# A nanobody against a bacterial single-stranded DNA-binding protein

The target is the single-stranded DNA-binding protein of Prevotella pallens. Its site comprises a helix, neighbouring strands and surrounding loops.

Target sequence: MNKVMLIGYVGKEPEVHYYDTDQCVASFPLATTERGYTLANGTKVPDHTDWHDIVLFKNLSKYAEKYIHKGDKLYVEGRVRYRNYDDKKGIRRQVTEIYVDSLEWLATSKKNEVSNVGTDDPLPMTDNIDNFK

Starting nanobody: QVQLQESGGGVVGPGGSLRLACAFSGRTSGIQISAWFRQTPGEERDFVAAIFTLRGYTSYGDFVEGRFTITRDNAKNTVNLQMNFLKPEDTADYYCAAALRITADGEYDYWGQGTQVTVSS

Predicted structure:
Amino acid sequence: MNKVMLIGYVGKEPEVHYYDTDQCVASFPLATTERGYTLANGTKVPDHTDWHDIVLFKNLSKYAEKYIHKGDKLYVEGRVRYRNYDDKKGIRRQVTEIYVDSLEWLATSKKNEVSNVGTDDPLPMTDNIDNFK
Amino acid sequence: QVQLQESGGGVVGPGGSLRLACAFSGRTSGIQISAWFRQTPGEERDFVAAIFTLRGYTSYGDFVEGRFTITRDNAKNTVNLQMNFLKPEDTADYYCAAALRITADGEYDYWGQGTQVTVSS
């Protein structure tokens, strides 16, 4: 069995790489934090944050481009993968990646919400212009 | 645990409009995405439209071409599909679906029984 389950916060906007007309891979870092505490002798142990390389395929990669944003709290479930490569200097590197099979949004920013409650109005047609002054 | 019931199907002439509704009952608080699919006999189901619960983003199949609008009414616990400028090619059984998680394979956990839409020439 190869199973990984993480709850954490999206650290950067997802990067999306297209390798065919309608196929892509998305990736982003996910932060998990273990809270610090104080030992009986008064010693303080600080918070510890781990960064996980999240990789999305198929439907998840297509959704990531539009729907996953920095600061989102996610539950991700998938498999751990180890990939080796030689860098530009010929040094062997290993990356640990989490290949996601399913995910769930646990929290998101209010400004990223879009809702058409009980209306026939169409969605906005032009979204690239309204960010200028 | 989640039950879906479609309504609003029927017969309409070309260029006409219909509004489909999908009523949710049971434990609905965990739904992450809701969708409409359609199917003609002997073919695979076609994706029509989806709406995300938390963000409210929508996605449409290419054949929709701006003619359909998916909306969610949280107060009535319904997901609606407004279909305008209907064509004979839109004749199909329409199904609503919902999922508790977004999966790489695009699987949905709950399905309605479907409602027939017929666009007659």
């Amino acid at each position: 069995m190869n199973k990984v389950m993480l709850i954490g916060y999206v650290g950067k906007e997802p990067e999306v790489h297209y390798y065919d007309t309608d196929q892509c891979v998305a990736s982003f870092p996910l932060a998990t934090t273990e809270r610090g505490y104080t030992l009986a002798n008064g010693t303080k142990v600080p918070d510890h944050t781990d960064w996980h390389d999240i990789v999305l395929f198929k439907n998840l990669s297509k959704y990531a481009e539009k729907y996953i944003h920095k600061g989102d709290k996610l539950y991700v479930e998938g498999r751990v993968r180890y990939r080796n490569y030689d860098d530009k200097k010929g040094i062997r590197r290993q990356v640990t990646e989490i290949y996601v099979d399913s995910l769930e949004w646990l929290a998101t920013s209010k400004k990223n919400e879009v809702s058409n409650v009980g209306t026939d109005d169409p969605l906005p047609m032009t979204d690239n212009i309204d960010n200028f002054k | 645990q989640v039950q879906l019931q479609e309504s609003g199907g029927g017969v309409v002439g070309p260029g006409g409009s219909l509004r489909l509704a999908c009523a949710f009952s049971g434990r609905t608080s965990g739904i992450q995405i809701s969708a409409w699919f359609r199917q003609t006999p002997g073919e695979e189901r076609d994706f029509v439209a989806a709406i995300f619960t938390l963000r409210g983003y929508t996605s449409y199949g290419d054949f929709v071409e701006g003619r359909f609008t998916i909306t969610r009414d949280n107060a009535k616990n319904t997901v609606n599909l407004q279909m305008n400028f209907l064509k004979p090619e839109d004749t199909a059984d329409y199904y609503c679906a919902a999922a508790l998680r977004i999966t790489a394979d695009g699987e949905y956990d709950y399905w309605g029984q479907g409602t027939q839409v017929t666009v007659s020439s």

All structures and effects on binding here are computed estimates, not measurements. Numbering is sequential along each chain rather than by an antibody scheme.

Initially, the binder's CDR2 loop lies against target Tyr63, Tyr67 and Trp105. Its CDR3 loop makes backbone hydrogen bonds with target Asn59, Asp101 and Leu103, flanked by salt bridges to Lys58 and Glu77.

## CDR2 and CDR3 at the helix and strands

With the starting design as the baseline, tyrosine in place of Arg55 sharply lowers predicted affinity. The arginine forms a salt bridge with target Asp72 and hydrogen bonds with Thr108 and the Tyr67 backbone. The variant cannot be placed reliably, perhaps because a neutral ring cannot replace that charge.

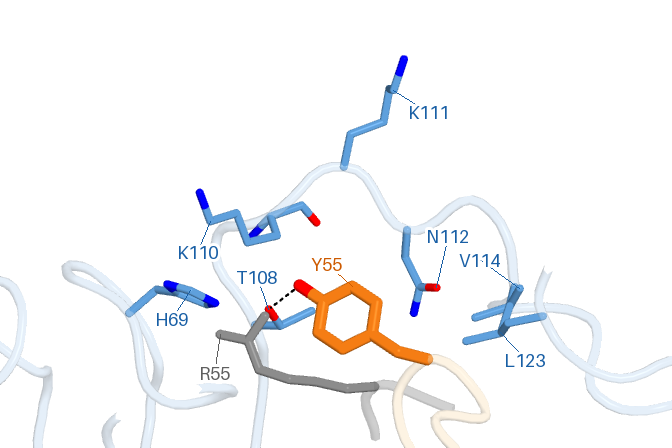
Tyrosine in place of Arg55, with the old side chain gray, the new one orange and target residues, including His69, Thr108 and Val114, blue. Dashes in these pictures mark polar contacts in a single prediction; the text counts only contacts that most of the models share.

With alanine in place of Gly56 and isoleucine in place of both Leu100 and Thr103, the binder likely ranks far below the starting design. The original residues only graze the target and the variant has no dependable pose, so contacts do not explain the loss.

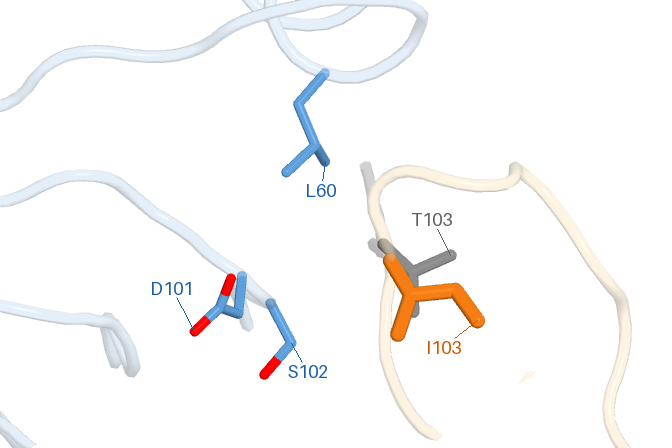
Isoleucine in place of Thr103, with target Leu60, Asp101 and Ser102.

With leucine in place of Ala104, the complex is predicted to form more readily. Leucine keeps alanine's packing on target Lys58 and Leu60 and its backbone pairing with Asn59 and Asp101, and adds packing on Phe57 and Asp101. This wider contact may explain the gain, although the pose also shifts. The edit carries forward.

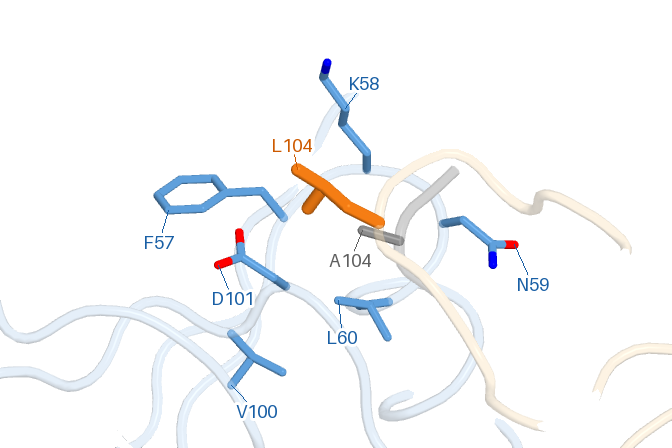
Leucine in place of Ala104, with target Phe57, Lys58, Leu60 and Asp101.

The binder with glutamine in place of Phe52, lysine in place of Arg55 and glycine in place of Ala99 is expected to bind far more avidly than the best design so far. Position 52 moves from target Tyr63 and Tyr67 to Trp105. Position 55 stays positive but switches its salt bridge from target Asp72 to Glu113, while position 99 makes no lasting contact. In the shifted pose, binder Phe37, Phe47 and Ser59 engage the target's tail at Phe132 and Lys133. No edit can be credited alone, and all three carry forward.

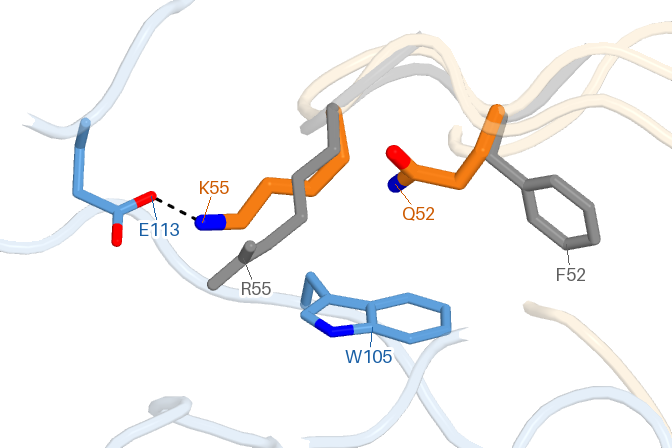
Lysine in place of Arg55 and glutamine in place of Phe52, with target Trp105 and Glu113 and the old binder laid onto the new pose.

## The CDR3 flanks and the end of CDR2

For tyrosine in place of Leu100, phenylalanine in place of Arg101 and histidine in place of Tyr108, the computed verdict is strongly detrimental. Binder Arg101 bridges target Glu77 and Glu104, and binder Tyr108 rests on target Lys133. No reliable pose emerges, plausibly in part because the glutamates lose their positive partner.

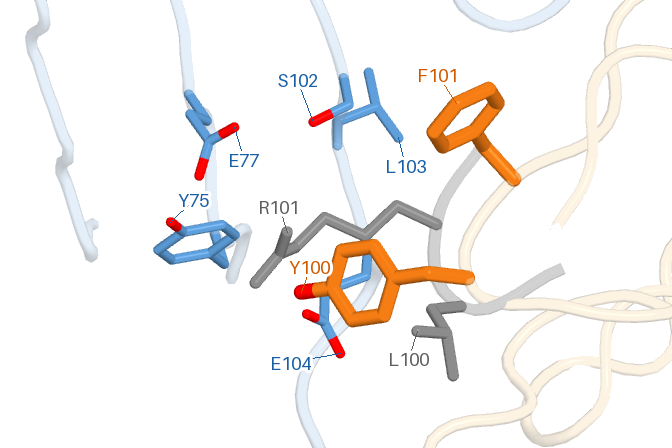
Phenylalanine in place of Arg101 and tyrosine in place of Leu100, laid onto the earlier design's pose, with target Tyr75, Glu77 and Glu104.

Against the best design so far, leucine in place of both Arg101 and Ile102, with lysine in place of Tyr108, greatly lowers predicted affinity. Besides removing the arginine, this reshapes the side chain nestled among target Leu60, Tyr63, Leu103 and Trp105. The variant's placement is uncertain, and the effects cannot be separated.

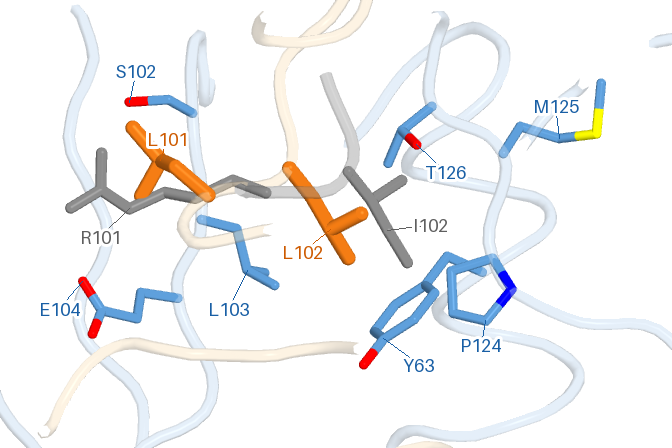
Leucine in place of both Ile102 and Arg101, with target Tyr63, Ser102, Leu103 and Glu104.

With serine in place of Thr58, the binder likely ranks below the best design so far. The backbone hydrogen bond to target Tyr67 survives, but binder Lys55 loses its salt bridge and binder Tyr60 its backbone pairing with target Asn131. Threonine's branched side chain may help hold this segment in shape.

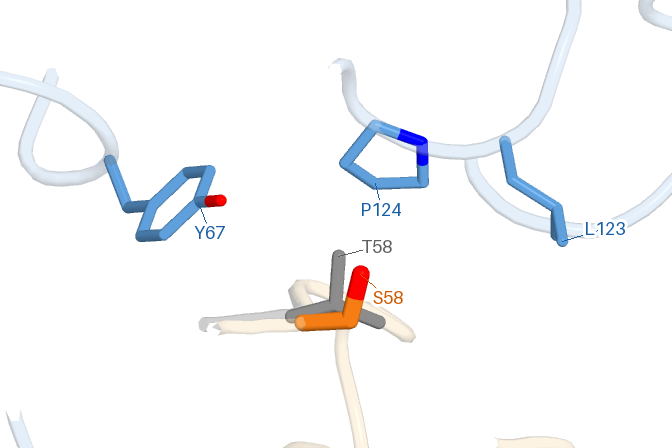
Serine in place of Thr58, with target Tyr67, Leu123 and Pro124.

With serine in place of Gly106, the modelled complex forms much less readily. Glycine only brushes target Asn59 and Lys133, whereas serine hydrogen-bonds to both. Yet the pose shifts, and binder Phe37, Lys55 and Tyr60 each lose an interaction. New local bonds can apparently cost more elsewhere than they return.

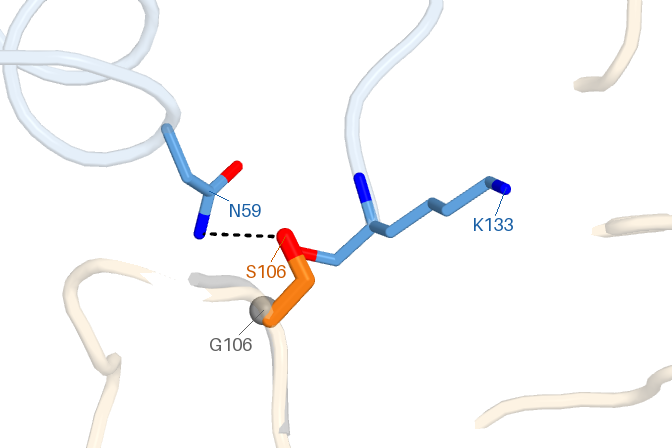
Serine in place of Gly106, with target Asn59 and Lys133.

The binder with proline in place of Ser59, tyrosine in place of Arg101 and phenylalanine in place of Tyr108 is expected to bind far less avidly than the best design so far. Proline cannot donate serine's hydrogen bond to the target Phe132 backbone, and tyrosine cannot make arginine's salt bridges. Either could matter, but there is no trustworthy pose to inspect.

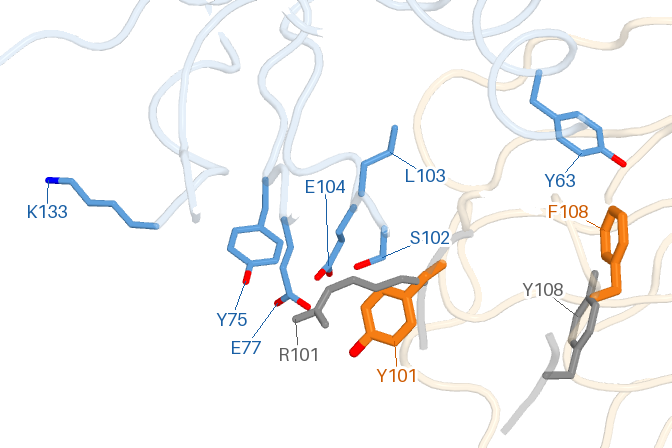
Tyrosine in place of Arg101 and phenylalanine in place of Tyr108, with target Tyr75, Glu77, Glu104 and Lys133.

## The CDR3 tip

For phenylalanine in place of both Tyr57 and Ser59, with glycine in place of Leu104, the predicted effect is highly unfavorable. Binder position 57 keeps its contacts, and position 59 trades its hydrogen bond for packing on target Tyr63 and Tyr67. Glycine gives up all of leucine's packing and the backbone bond to target Asn59, which may loosen the tip.

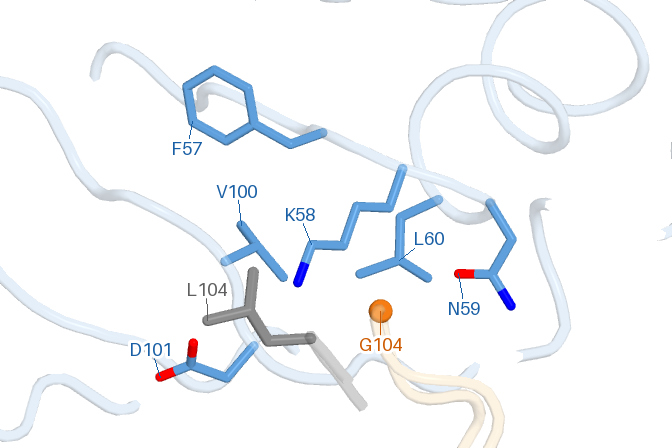
Glycine in place of Leu104, with target Phe57, Asn59, Leu60 and Asp101.

Relative to the best design so far, proline in place of Leu104 steeply lowers predicted affinity. Proline still touches target Lys58, Leu60 and Asp101, but loses Phe57 and the backbone bond to Asp101, probably because it lacks an amide hydrogen. The pose shifts, and the binder's framework loses packing on the target's tail.

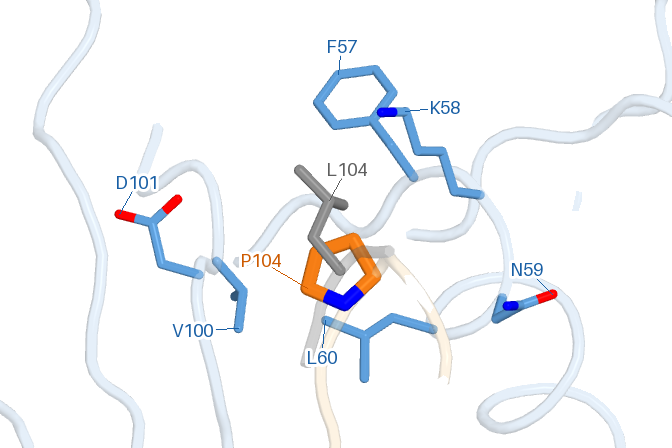
Proline in place of Leu104, with target Phe57, Lys58, Leu60 and Asp101.

With histidine in place of Arg101, arginine in place of Leu104 and aspartate in place of Gly106, the binder likely ranks far below the best design so far. No convincing pose results. Mostly neutral histidine is probably a weak partner for target Glu77 and Glu104, and two new charges may also disturb the tip.

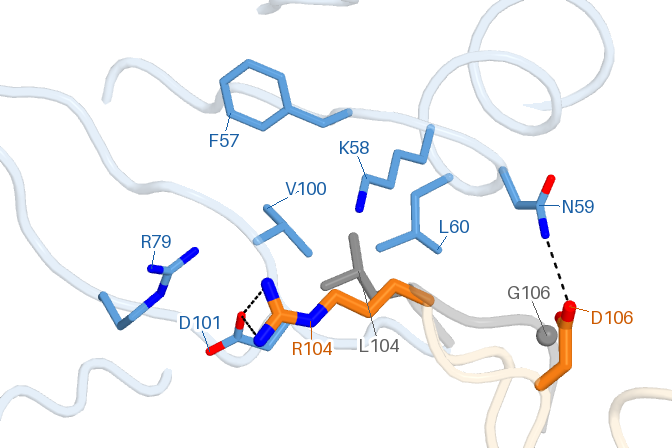
Arginine in place of Leu104 and aspartate in place of Gly106, with target Lys58, Asn59, Arg79 and Asp101.

## Across both loops

With tryptophan in place of Ala50, the complex is predicted to form far less readily. Alanine scarcely reaches target Tyr63, while tryptophan lies against both Tyr63 and Tyr67. Its bulk seems to displace the binder, whose Lys55 loses its salt bridge and whose Ser59 releases target Phe132.

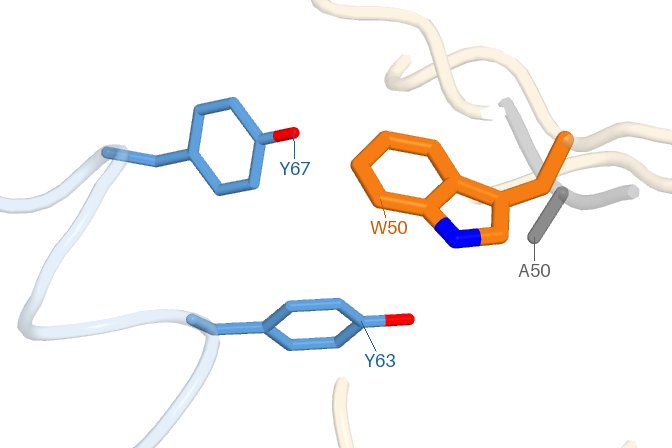
Tryptophan in place of Ala50, with target Tyr63 and Tyr67.

The binder with tryptophan in place of Tyr57, phenylalanine in place of Arg101 and glutamine in place of Asp105 is expected to bind much less avidly than the best design so far. Position 57 exchanges target Trp105 for Tyr63. Phenylalanine preserves packing on target Tyr75 and Ser102 but cannot bridge the glutamates, and glutamine loses the salt bridge to target Lys58. Packing seems a poor substitute for these charge pairs.

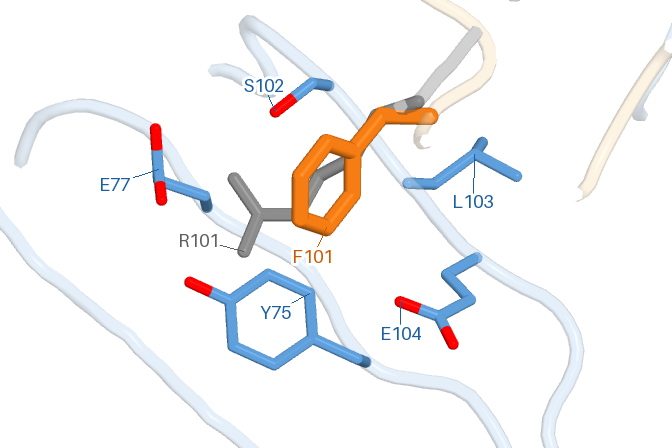
Phenylalanine in place of Arg101, with target Tyr75, Glu77, Ser102 and Glu104.

For serine in place of Leu104, the computed verdict is roughly neutral. Serine keeps the backbone bonds to target Asn59 and Asp101 and, though it packs less, hydrogen-bonds to the Phe57 backbone. A polar contact can apparently stand in for hydrophobic bulk here. Leucine stays in the design.

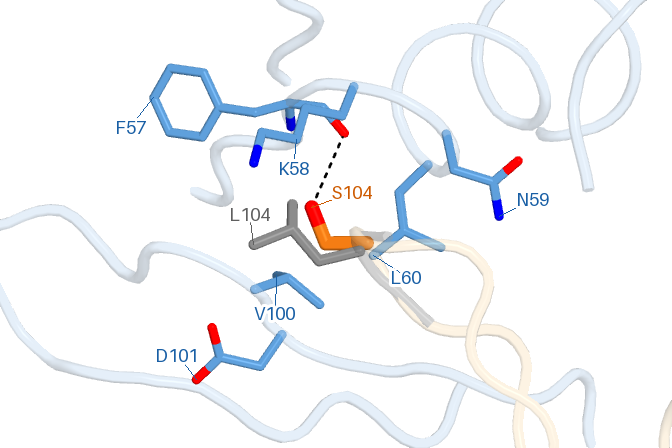
Serine in place of Leu104, with target Phe57, Asn59, Leu60 and Asp101.

With the best design so far as the baseline, leucine in place of both Tyr57 and Ile102, plus alanine in place of Gly106, lowers predicted affinity. Position 57 leaves target Trp105 for Val114 and Phe132, position 102 loses target Leu60, and alanine settles against target Lys133. The pose shifts, and no single edit can be blamed.

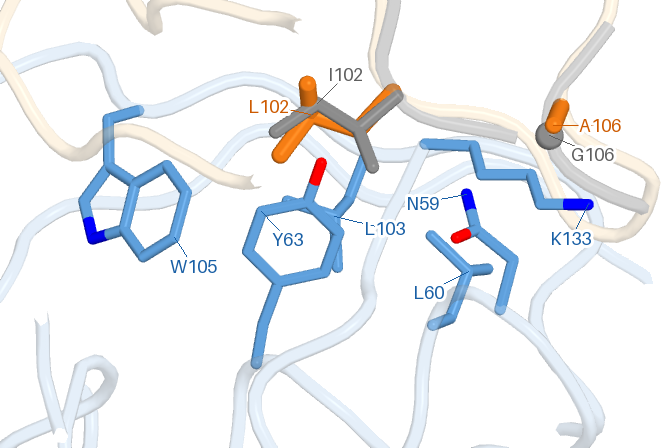
Leucine in place of Ile102 and alanine in place of Gly106, with target Leu60, Tyr63, Trp105 and Lys133.

## The whole interface

The best design overall carries glutamine in place of Phe52, lysine in place of Arg55, glycine in place of Ala99 and leucine in place of Ala104. It is predicted to bind far better than the start, with a confidently modelled interface.

Final nanobody: QVQLQESGGGVVGPGGSLRLACAFSGRTSGIQISAWFRQTPGEERDFVAAIQTLKGYTSYGDFVEGRFTITRDNAKNTVNLQMNFLKPEDTADYYCAAGLRITLDGEYDYWGQGTQVTVSS

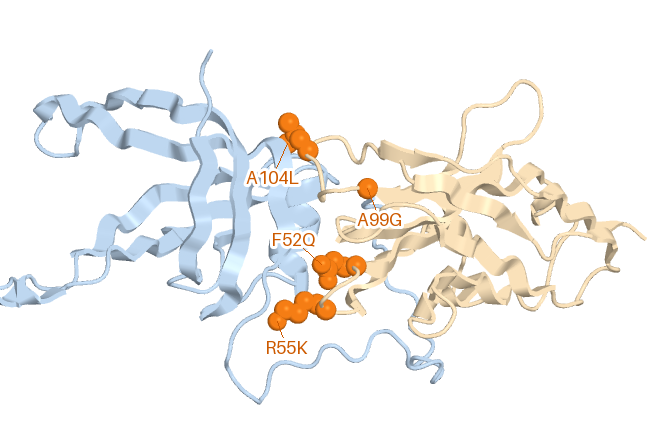
The final complex, with the target pale blue, the binder pale orange and side chains that differ from the start as orange spheres.

The predictions favor a CDR3 that pairs its backbone with the target's. Hydrophobic binder Ile102 sits between helix and strand, positive Arg101 faces target Glu77 and Glu104, and the binder's negative Asp105 meets target Lys58, though these three are only changed alongside other edits. Binder position 104 does best with leucine or serine, which both reach target Phe57 and preserve the backbone bonds.

In CDR2, the favored combination puts binder Gln52, Leu54, Lys55 and Tyr57 around target Trp105, with a positive charge at position 55 and threonine at 58. Binder Phe37, Phe47, Ser59, Tyr60 and Tyr108 hold the target's tail through aromatic packing and hydrogen bonds.

The predictions argue against removing the binder's paired charges, placing proline at position 104, or enlarging Ala50 to tryptophan or Gly106 to serine. The last two add local contacts, but apparently at the expense of the binder's hold on target Glu113 and the tail.